Target, an IPT/TIG domain-containing protein from Betaproteobacteria: MNFLKLRRVVWATLFVCGTAMAAPHASVPSVATVGRPVAVTGGGFNPGALISVRVTGPGDTVSMAAVVVAADGSLTHTLVVAQDGAHRVQLLLADGSAATPELLFQATR

Starting nanobody binder, numbered sequentially along the chain: DVQLVESGGGLVQPGGSLRLSCAASESIAGVDLMAWYRQGPGEQRELVAVIESDGSPKYADSVKGRFTISRDNAKNMVYLLMSNLRPEDTAVYYCNRDGEGPWGQGTQVTVSS

A model of the two together, with the target as the first chain:
């Protein structure tokens, strides 16, 4: 009977608390279909924080959505765009400052 | 299209209170999250408070303990009770539902002696 696994389990539980300090990050597919869901995902946020998802589309159209960060510091948001062309997505802190770099995707028909 | 109309703003002294209202043209009962934003002169639009469909509120740190968001799904209303107002709370306040179109006119709140 190998007892080494018990020692590893104890060590693993002690390391989980350190990851909350990672820098915020986000991801979106680089290509999307007009009228179909697009998933915006992210992590490294403070749990329970308020985040705005700003989407800027063709003709400088802007939409905003509010998201509450999950208990593990992650977030997900589904968006649907109405126009083909270049879109920019940025996650903002509650005060309106950038939380992440701007992301780009192309919407096609 | 859902239209959102903000009201209840005005001029108040520091330490004063106001209650903002947001009337929706369609049912908000199925809307997962309703929000209040504000924008001061020359400033970025700031997320102030959100309220989830189950009534759970969240606040920006700048307003915690002073502002209370609530929703009345039966009346299609969202409220923002603002207490202990400060000059930095001066802004146009906007109601928003997730992903909805252009911003409305908003309601002006001015905190000045």
């Amino acid at each position: 009977m190998n007892f080494l696994k018990l020692r590893r389990v104890v060590w693993a539980t002690l390391f989980v608390c350190g990851t909350a300090m990672a820098a915020p990050h986000a991801s979106v597919p680089s290509v999307a279909t007009v009228g179909r869901p697009v998933a915006v995902t992210g992590g490294g946020f403070n749990p329970g924080a308020l985040i705005s998802v700003r989407v800027t589309g063709p003709g400088d159209t802007v939409s905003m959505a509010a998201v509450v960060v999950a208990a593990d510091g992650s977030l997900t948001h589904t968006l649907v765009v109405a126009q083909d062309g270049a879109h920019r997505v940025q996650l903002l802190l509650a005060d309106g400052s950038a939380a992440t770099p701007e992301l780009l995707f192309q919407a096609t028909r | 299209d859902v239209q959102l109309v903000e009201s209840g703003g005005g001029l108040v002294q520091p330490g004063g209170s106001l209650r903002l209202s947001c009337a929706a043209s369609e049912s908000i009962a199925g809307v997962d999250l309703m929000a209040w934003y504000r924008q001061g002169p020359g400033e970025q639009r700031e997320l102030v408070a959100v309220i989830e469909s189950d009534g759970s509120p969240k606040y920006a740190d700048s307003v915690k303990g002073r502002f209370t968001i609530s929703r009345d799904n039966a009346k299609n209303m969202v409220y923002l009770l603002m207490s202990n107002l400060r000059p930095e709370d001066t802004a146009v306040y906007y109601c928003n539902r997730d992903g909805e179109g252009p911003w409305g006119q908003g309601t002006q709140v001015t905190v000045s002696s």

All structures and outcomes here came from computed predictions of the interface, not from measurements.

## Mutant 1: Leu33Gly

Leu33Gly, in the binder's CDR1, was predicted to diminish binding sharply relative to the starting design. Leu33 had rested against target Ala66, and with glycine in its place the binder could no longer be positioned reliably on the target. Glycine removes the side chain and loosens the backbone, either of which may have unsettled this part of the interface. Leucine was kept.

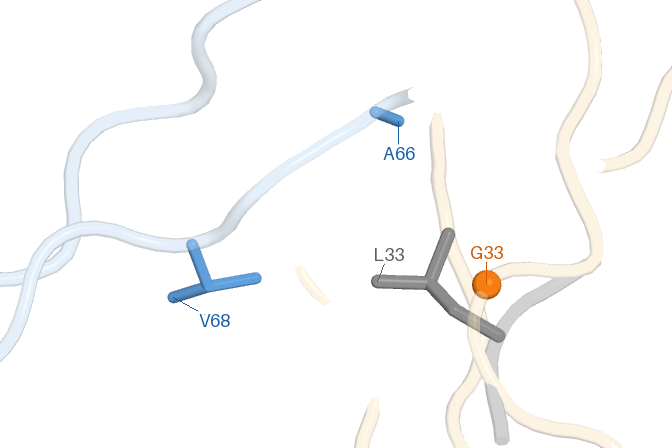
Leu33Gly laid onto the earlier design's pose, with the old side chain in gray, the new residue in orange and target Ala66 and Val68 in blue. Here and below, any dashes link polar atoms that lie close in one sampled model; a bond that most other predictions lack is treated as absent in the text.

## Mutant 2: Pro57Thr

The CDR2 substitution Pro57Thr was predicted to be harmful and was dropped. Neither proline nor threonine made a consistent contact with the target, so the contacts did not explain the result. Proline restricts the backbone and may have helped position neighboring binder Lys58, which lay against target Leu50 and Val68.

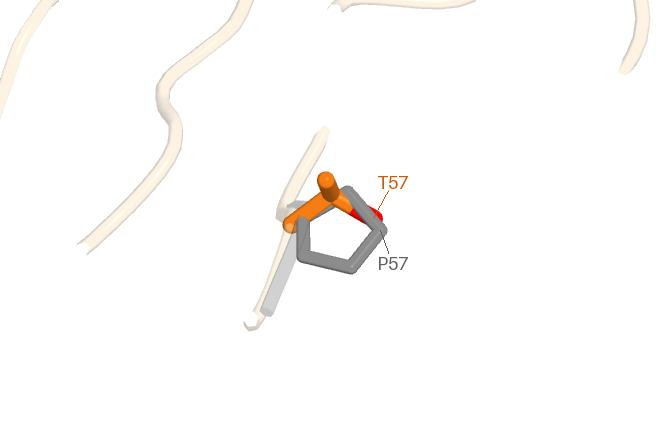
Pro57Thr, with no target residue near enough to be drawn.

## Mutant 3: Ala35Leu

Ala35Leu, in CDR1, was predicted to be very harmful. The small alanine had only grazed target Ala66, and the leucine mutant gave no dependable model of the complex. A light contact need not mean there is room to fill, and the larger side chain probably crowded either the target or its own neighbors in the binder. The starting design remained the best design so far.

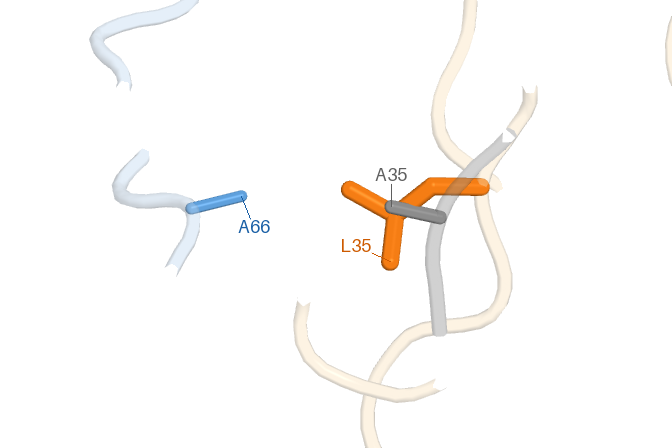
Ala35Leu beside target Ala66.

## Mutant 4: Leu33Val

Leu33Val, in CDR1, was predicted to boost binding, and this mutant became the best design so far. Where leucine had pressed against target Ala66, the shorter valine only brushed it, so added contact was not the explanation. Taken with the glycine result, this suggested that the position needed a side chain but suited a compact one, perhaps because valine's β-branch steadied the backbone while taking up less room.

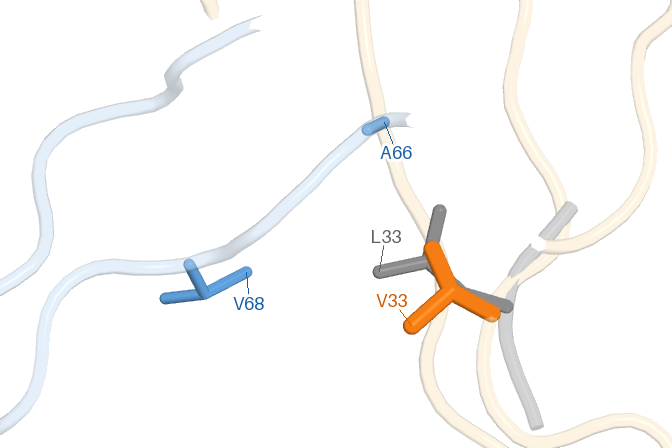
Leu33Val with target Ala66 and Val68.

## Mutant 5: Glu100Phe

In CDR3, Glu100Phe was predicted to be helpful and was carried forward with Val33. Glutamate had made no lasting contact with the target, whereas phenylalanine lightly touched target Ser63. Elsewhere, binder Val33 settled more closely against target Ala66. Target Val55, Val80 and Val81 lay near this CDR3 position, so a nonpolar side chain plausibly suited the surroundings better than a carboxylate, which is costly to remove from water.

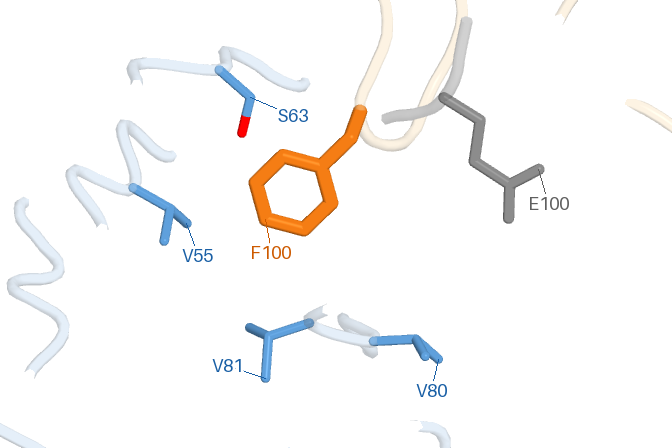
Glu100Phe with target Val55, Ser63, Val80 and Val81.

## Mutant 6: Val50Ile

Val50Ile added a single carbon in CDR2 and was predicted to diminish binding greatly. Isoleucine kept valine's contact with target Leu50 and also reached target Val68. Binder Gly99 regained a backbone-to-backbone hydrogen bond with target Met64, seen in the starting design, but binder Val33 lost its packing against target Ala66. The stiff, β-branched side chain may have shifted how the binder sat, although the contacts alone did not explain so large a penalty. Valine stayed.

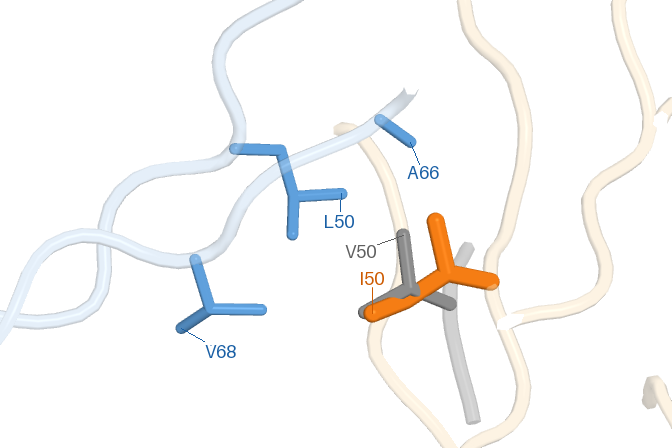
Val50Ile with target Leu50, Ala66 and Val68.

## Mutant 7: Asn96Ser

At the base of CDR3, Asn96Ser was predicted to be strongly harmful and was not kept. The asparagine side chain had formed a hydrogen bond to the backbone of target Met64, while serine made only a glancing contact with that residue. Serine can also form hydrogen bonds, but it is shorter, and its hydroxyl probably could not span the gap.

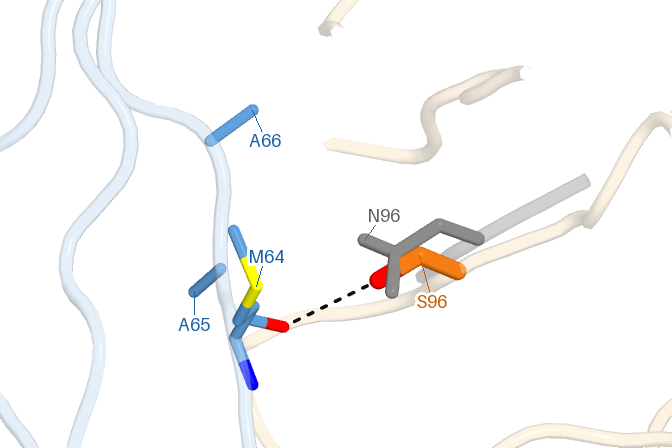
Asn96Ser with target Met64, Ala65 and Ala66.

## Mutant 8: Val50Leu

Val50Leu, in CDR2, was predicted to be harmless but offered no clear gain, so valine was retained. Leucine extended the contact from target Leu50 to Ala66 and Val68, and the backbone bond between binder Gly99 and target Met64 appeared again. Unlike its isomer isoleucine, it left binder Val33 seated against target Ala66. Side-chain shape therefore seemed to matter, with leucine's more distant branch point perhaps easier to accommodate.

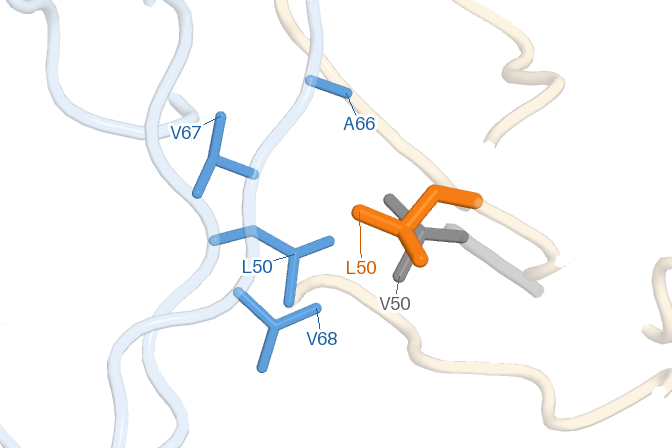
Val50Leu with target Leu50, Ala66, Val67 and Val68.

## Mutant 9: Phe100Leu

With Phe100Leu in CDR3, binding was predicted to stay about the same, and the best design so far kept phenylalanine. The ring's faint contact with target Ser63 disappeared, and leucine found no stable partner on the target. This suggested that neither aromaticity nor the touch on Ser63 was essential to the earlier gain over glutamate.

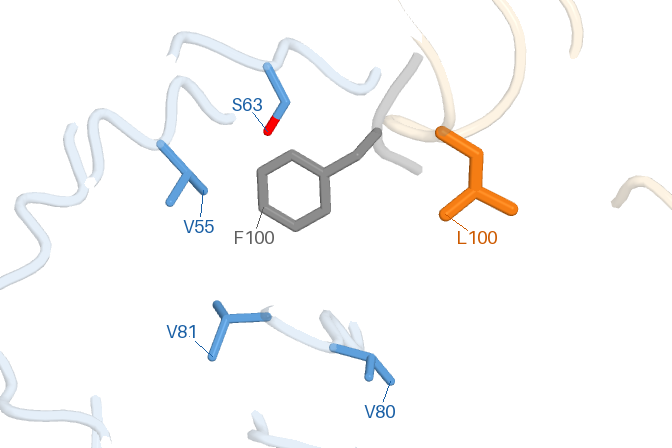
Phe100Leu with target Val55, Ser63, Val80 and Val81.

## Mutant 10: Phe100Val

Phe100Val put a still smaller side chain at the same CDR3 position and was predicted to be neutral. Valine gave up the light contact with target Ser63 without forming a persistent one of its own, while binder Gly99 recovered its backbone bond with target Met64. Since phenylalanine, leucine and valine fared alike, the benefit probably came from exchanging glutamate's charge for a nonpolar group. Phe100 remained in place.

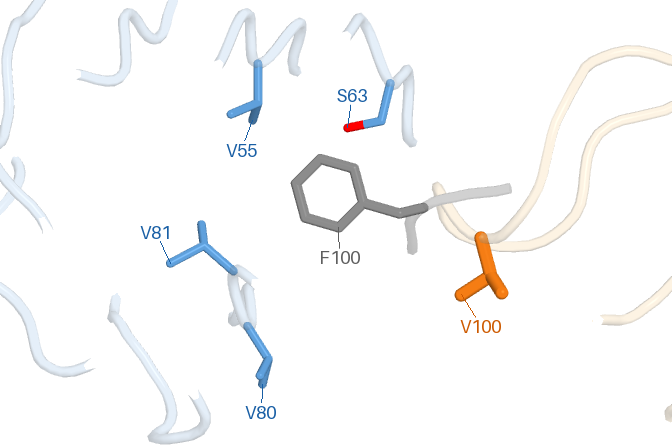
Phe100Val with target Val55, Ser63, Val80 and Val81.

## Mutant 11: Glu52Phe

Glu52Phe, in CDR2, was predicted to diminish binding severely and was discarded. Glutamate had skimmed target Val68, and phenylalanine packed firmly against it. Binder Lys58 gained both packing against target Gly48 and a hydrogen bond to its backbone, and binder Gly99 bonded with the backbone of target Met64. However, binder Val33 lost its close contact with target Ala66, as it had with Val50Ile. The ring may have tilted the binder, adding contacts around CDR2 at the expense of the fit at CDR1.

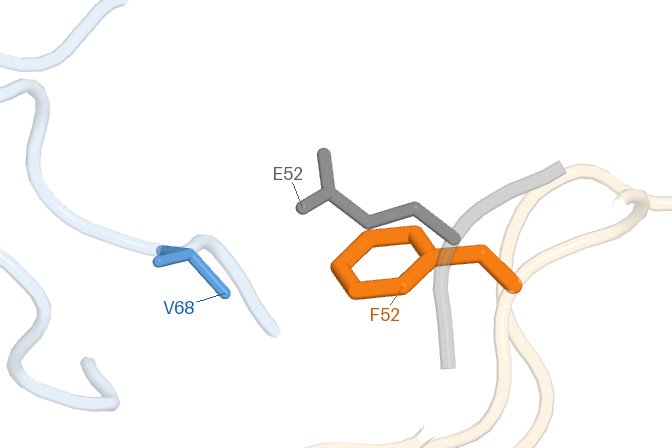
Glu52Phe beside target Val68.

## Mutant 12: Tyr59Asp

The CDR2 substitution Tyr59Asp was predicted to boost binding, and it joined Val33 and Phe100 in the best design so far. Tyrosine and aspartate each made only marginal contact with target Leu50, so nothing at the site itself explained the gain. The differences appeared in the binder's CDR3, where the Gly99 backbone formed a hydrogen bond to target Ser63 and Phe100 came to rest against target Val62. Replacing the bulky ring with a small, charged group may have let the whole binder settle a little differently.

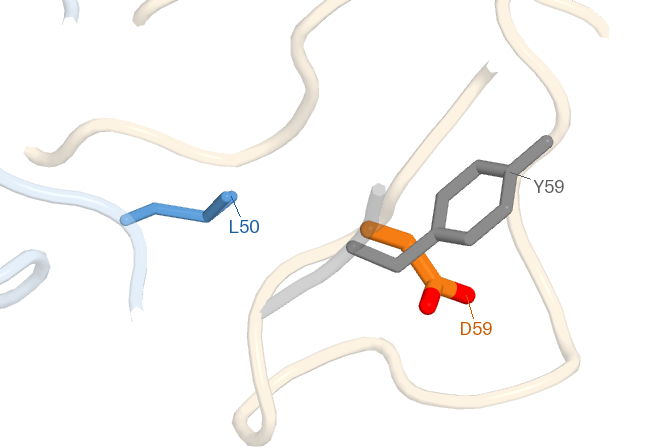
Tyr59Asp beside target Leu50.

## Mutant 13: Ala35Val

Ala35Val, a modest enlargement in CDR1, was predicted to be highly harmful. Valine touched target Ala66 as lightly as alanine had. Binder Gly99 gained the backbone bond with target Met64, but binder Val33 lost its packing against target Ala66, and binder Phe100 drew away from target Val55 and Val62. Together with the leucine result, this pointed to a tight size limit at binder position 35. Alanine was kept.

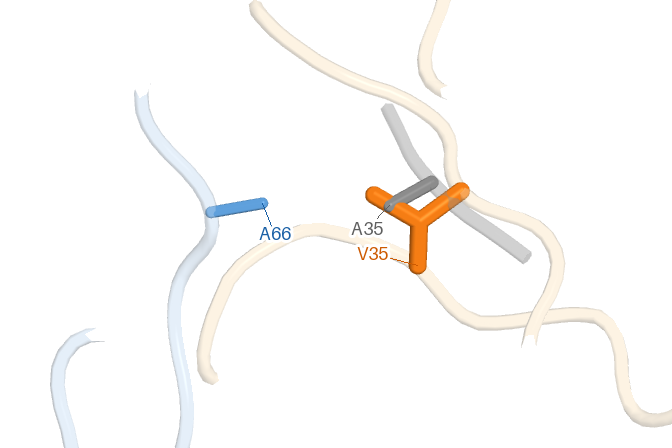
Ala35Val beside target Ala66.

## Mutant 14: Asp98His

Asp98His, in CDR3, was predicted to diminish binding and was not adopted. Aspartate had loosely contacted target Met64, Ala65, His77 and Thr78. Histidine lay more closely against Ala65 and His77, but the hydrogen bond from the binder's Gly99 backbone to target Ser63 was lost. Fitting the ring may have pulled the adjacent backbone out of position, at a cost that the new packing did not repay.

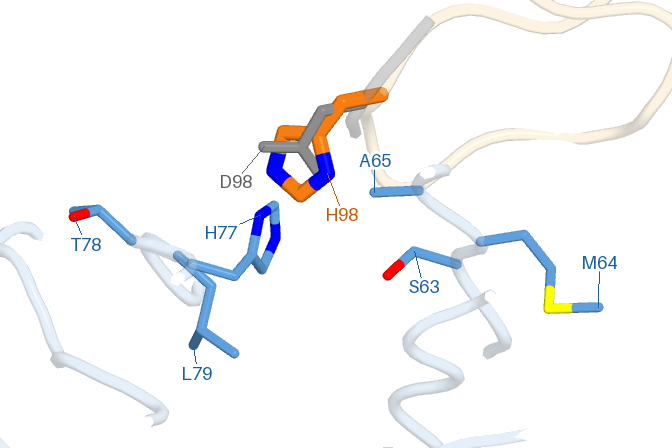
Asp98His with target Ser63, Met64, Ala65, His77, Thr78 and Leu79.

## Mutant 15: Gly99Leu

Adding a side chain in CDR3 through Gly99Leu was predicted to be harmful, so glycine stayed. The backbone hydrogen bond to target Ser63 gave way to a slight touch on target Met64, and neighboring binder Phe100 no longer packed against target Val62. Glycine permits close approaches and backbone angles that other residues resist, and the loop probably relied on that freedom.

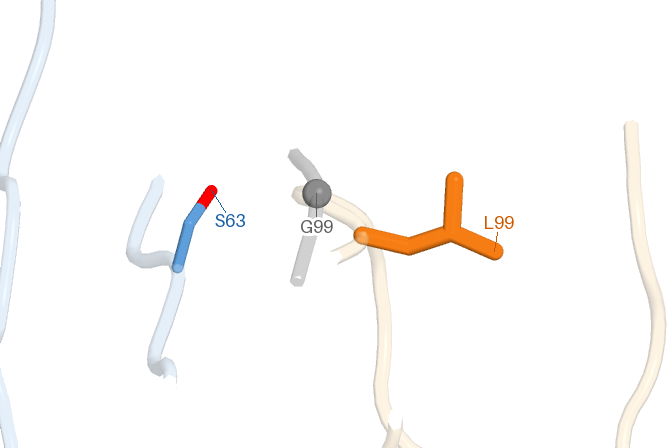
Gly99Leu beside target Ser63.

## Mutant 16: Asn96Leu

Asn96Leu placed a nonpolar side chain of similar size at the base of CDR3 and was predicted to diminish binding. Leucine leaned against target Met64 but could not reproduce asparagine's hydrogen bond to its backbone. Farther along the binder loop, Gly99 lost its bond to target Ser63, and Phe100 lost its packing against target Val55 and Val62. Asparagine, which was retained, thus appeared to anchor the loop in a way that hydrophobic contact could not.

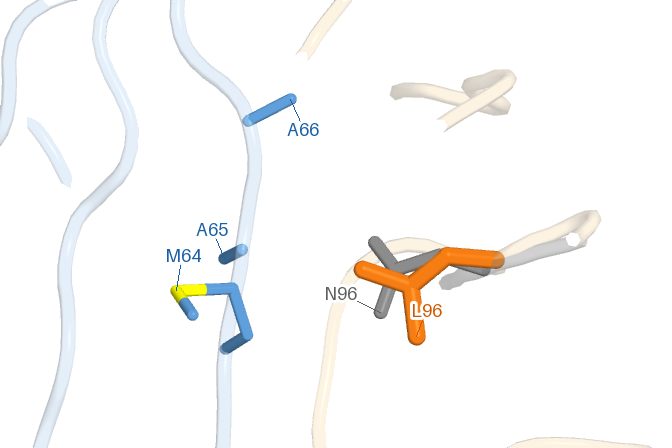
Asn96Leu with target Met64, Ala65 and Ala66.

## Mutant 17: Asn96Asp

Asn96Asp, which turned the same CDR3 amide into a carboxylate, was predicted to be harmful and was set aside. Aspartate only brushed target Met64 and Ala65, without the hydrogen bond to the Met64 backbone. Binder Gly99 again lost its bond to target Ser63, and binder Phe100 its hold on target Val55 and Val62. Aspartate has nearly the shape of asparagine but lacks its NH2 donor. With serine and leucine also disfavored, the site seemed to need a hydrogen-bond donor of suitable reach.

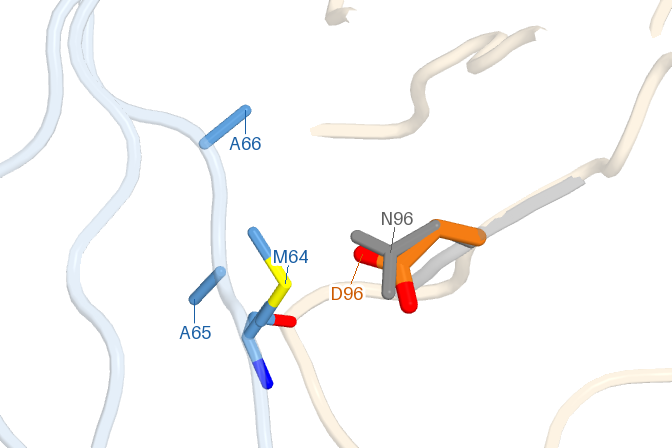
Asn96Asp with target Met64, Ala65 and Ala66.

## Mutant 18: Val50Trp

In CDR2, Val50Trp was predicted to diminish binding drastically, leaving the best design so far unchanged. Valine had sat against target Leu50, whereas the tryptophan mutant yielded no trustworthy arrangement of the complex. The position had tolerated leucine, but the broad, rigid indole was probably too large for the space between the proteins.

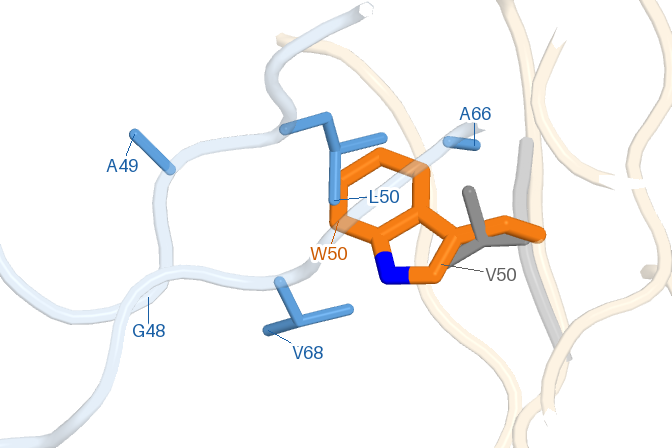
Val50Trp laid onto the earlier design's pose, with target Gly48, Ala49, Leu50, Ala66 and Val68.

## Mutant 19: Lys58Met

Lys58Met removed a positive charge from CDR2 and was predicted to be harmful, so lysine was kept. Methionine preserved lysine's packing against target Leu50 and Val68 and added target Gly48. In the binder's CDR3, however, Gly99 lost its hydrogen bond to target Ser63, and Phe100 slipped from target Val55 and Val62. Lysine's long aliphatic stem already supplied nonpolar contact, and the replacement may have drawn the binder toward this edge at the expense of CDR3.

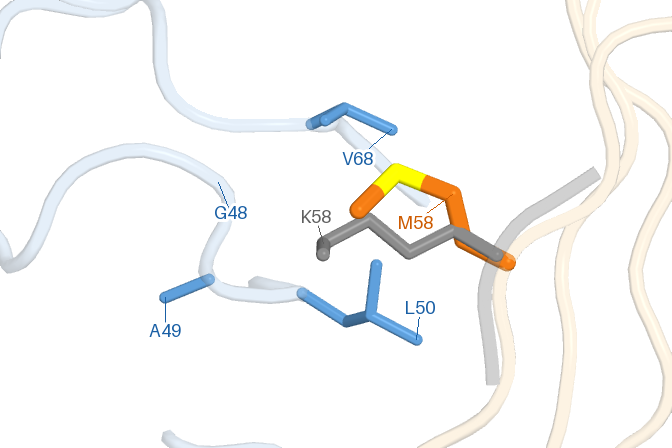
Lys58Met with target Gly48, Ala49, Leu50 and Val68.

## The resulting design

The best design overall carried Leu33Val + Tyr59Asp + Glu100Phe. Together these substitutions were predicted to boost binding greatly over the starting design, and the interface was modelled with confidence.

Final sequence: DVQLVESGGGLVQPGGSLRLSCAASESIAGVDVMAWYRQGPGEQRELVAVIESDGSPKDADSVKGRFTISRDNAKNMVYLLMSNLRPEDTAVYYCNRDGFGPWGQGTQVTVSS

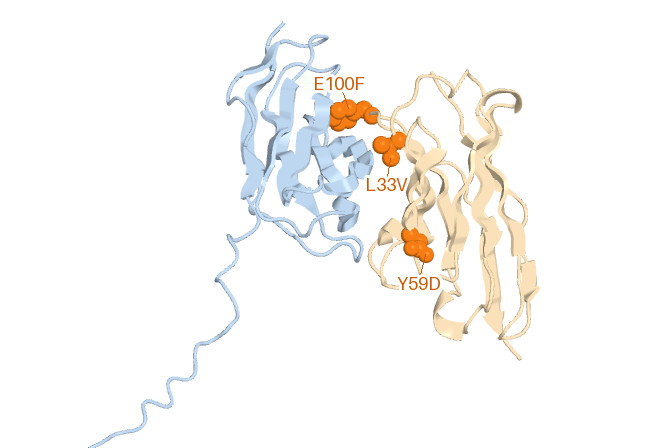
The whole final complex, with the target in pale blue, the binder in pale orange and the side chains that differ from the start as orange spheres.

## What the predictions favored

The predictions favored a largely nonpolar fit over target Leu50, Met64, Ala66 and Val68. In the final model, binder Val33 met target Ala66, binder Val50 and Lys58 met target Leu50, and binder Glu52 and Lys58 met target Val68. The framework also contributed, although it was never varied. Binder Tyr37 hydrogen-bonded to target Ser52 and, with binder Trp103, covered target Met64. Binder Glu46 lay against target Asp95, while binder Leu47 contacted target Leu50, Ala66 and Ala94 and shared a backbone hydrogen bond with Ala94.

In the binder's CDR3, the preferred residues were asparagine at 96, bonding to the backbone of target Met64, aspartate over histidine at 98, and glycine at 99, bonding to target Ser63. Position 100 favored a nonpolar side chain over glutamate. Phenylalanine there ended up against target Val55, Val62, Ser63 and Val81, though leucine and valine did about as well when tried before Tyr59Asp. In CDR1 and CDR2, the predictions favored compact valine at 33, alanine at 35, valine or leucine at 50, proline at 57, lysine at 58 and aspartate over tyrosine at 59.

The binder changes to avoid were glycine at 33, added bulk at 35 or 99, isoleucine or tryptophan at 50, phenylalanine at 52 and loss of the amide at 96. Extra local packing was repeatedly predicted to be harmful when it came with a looser fit of binder Val33 against target Ala66, or of CDR3 against the target strand carrying Val62 and Ser63.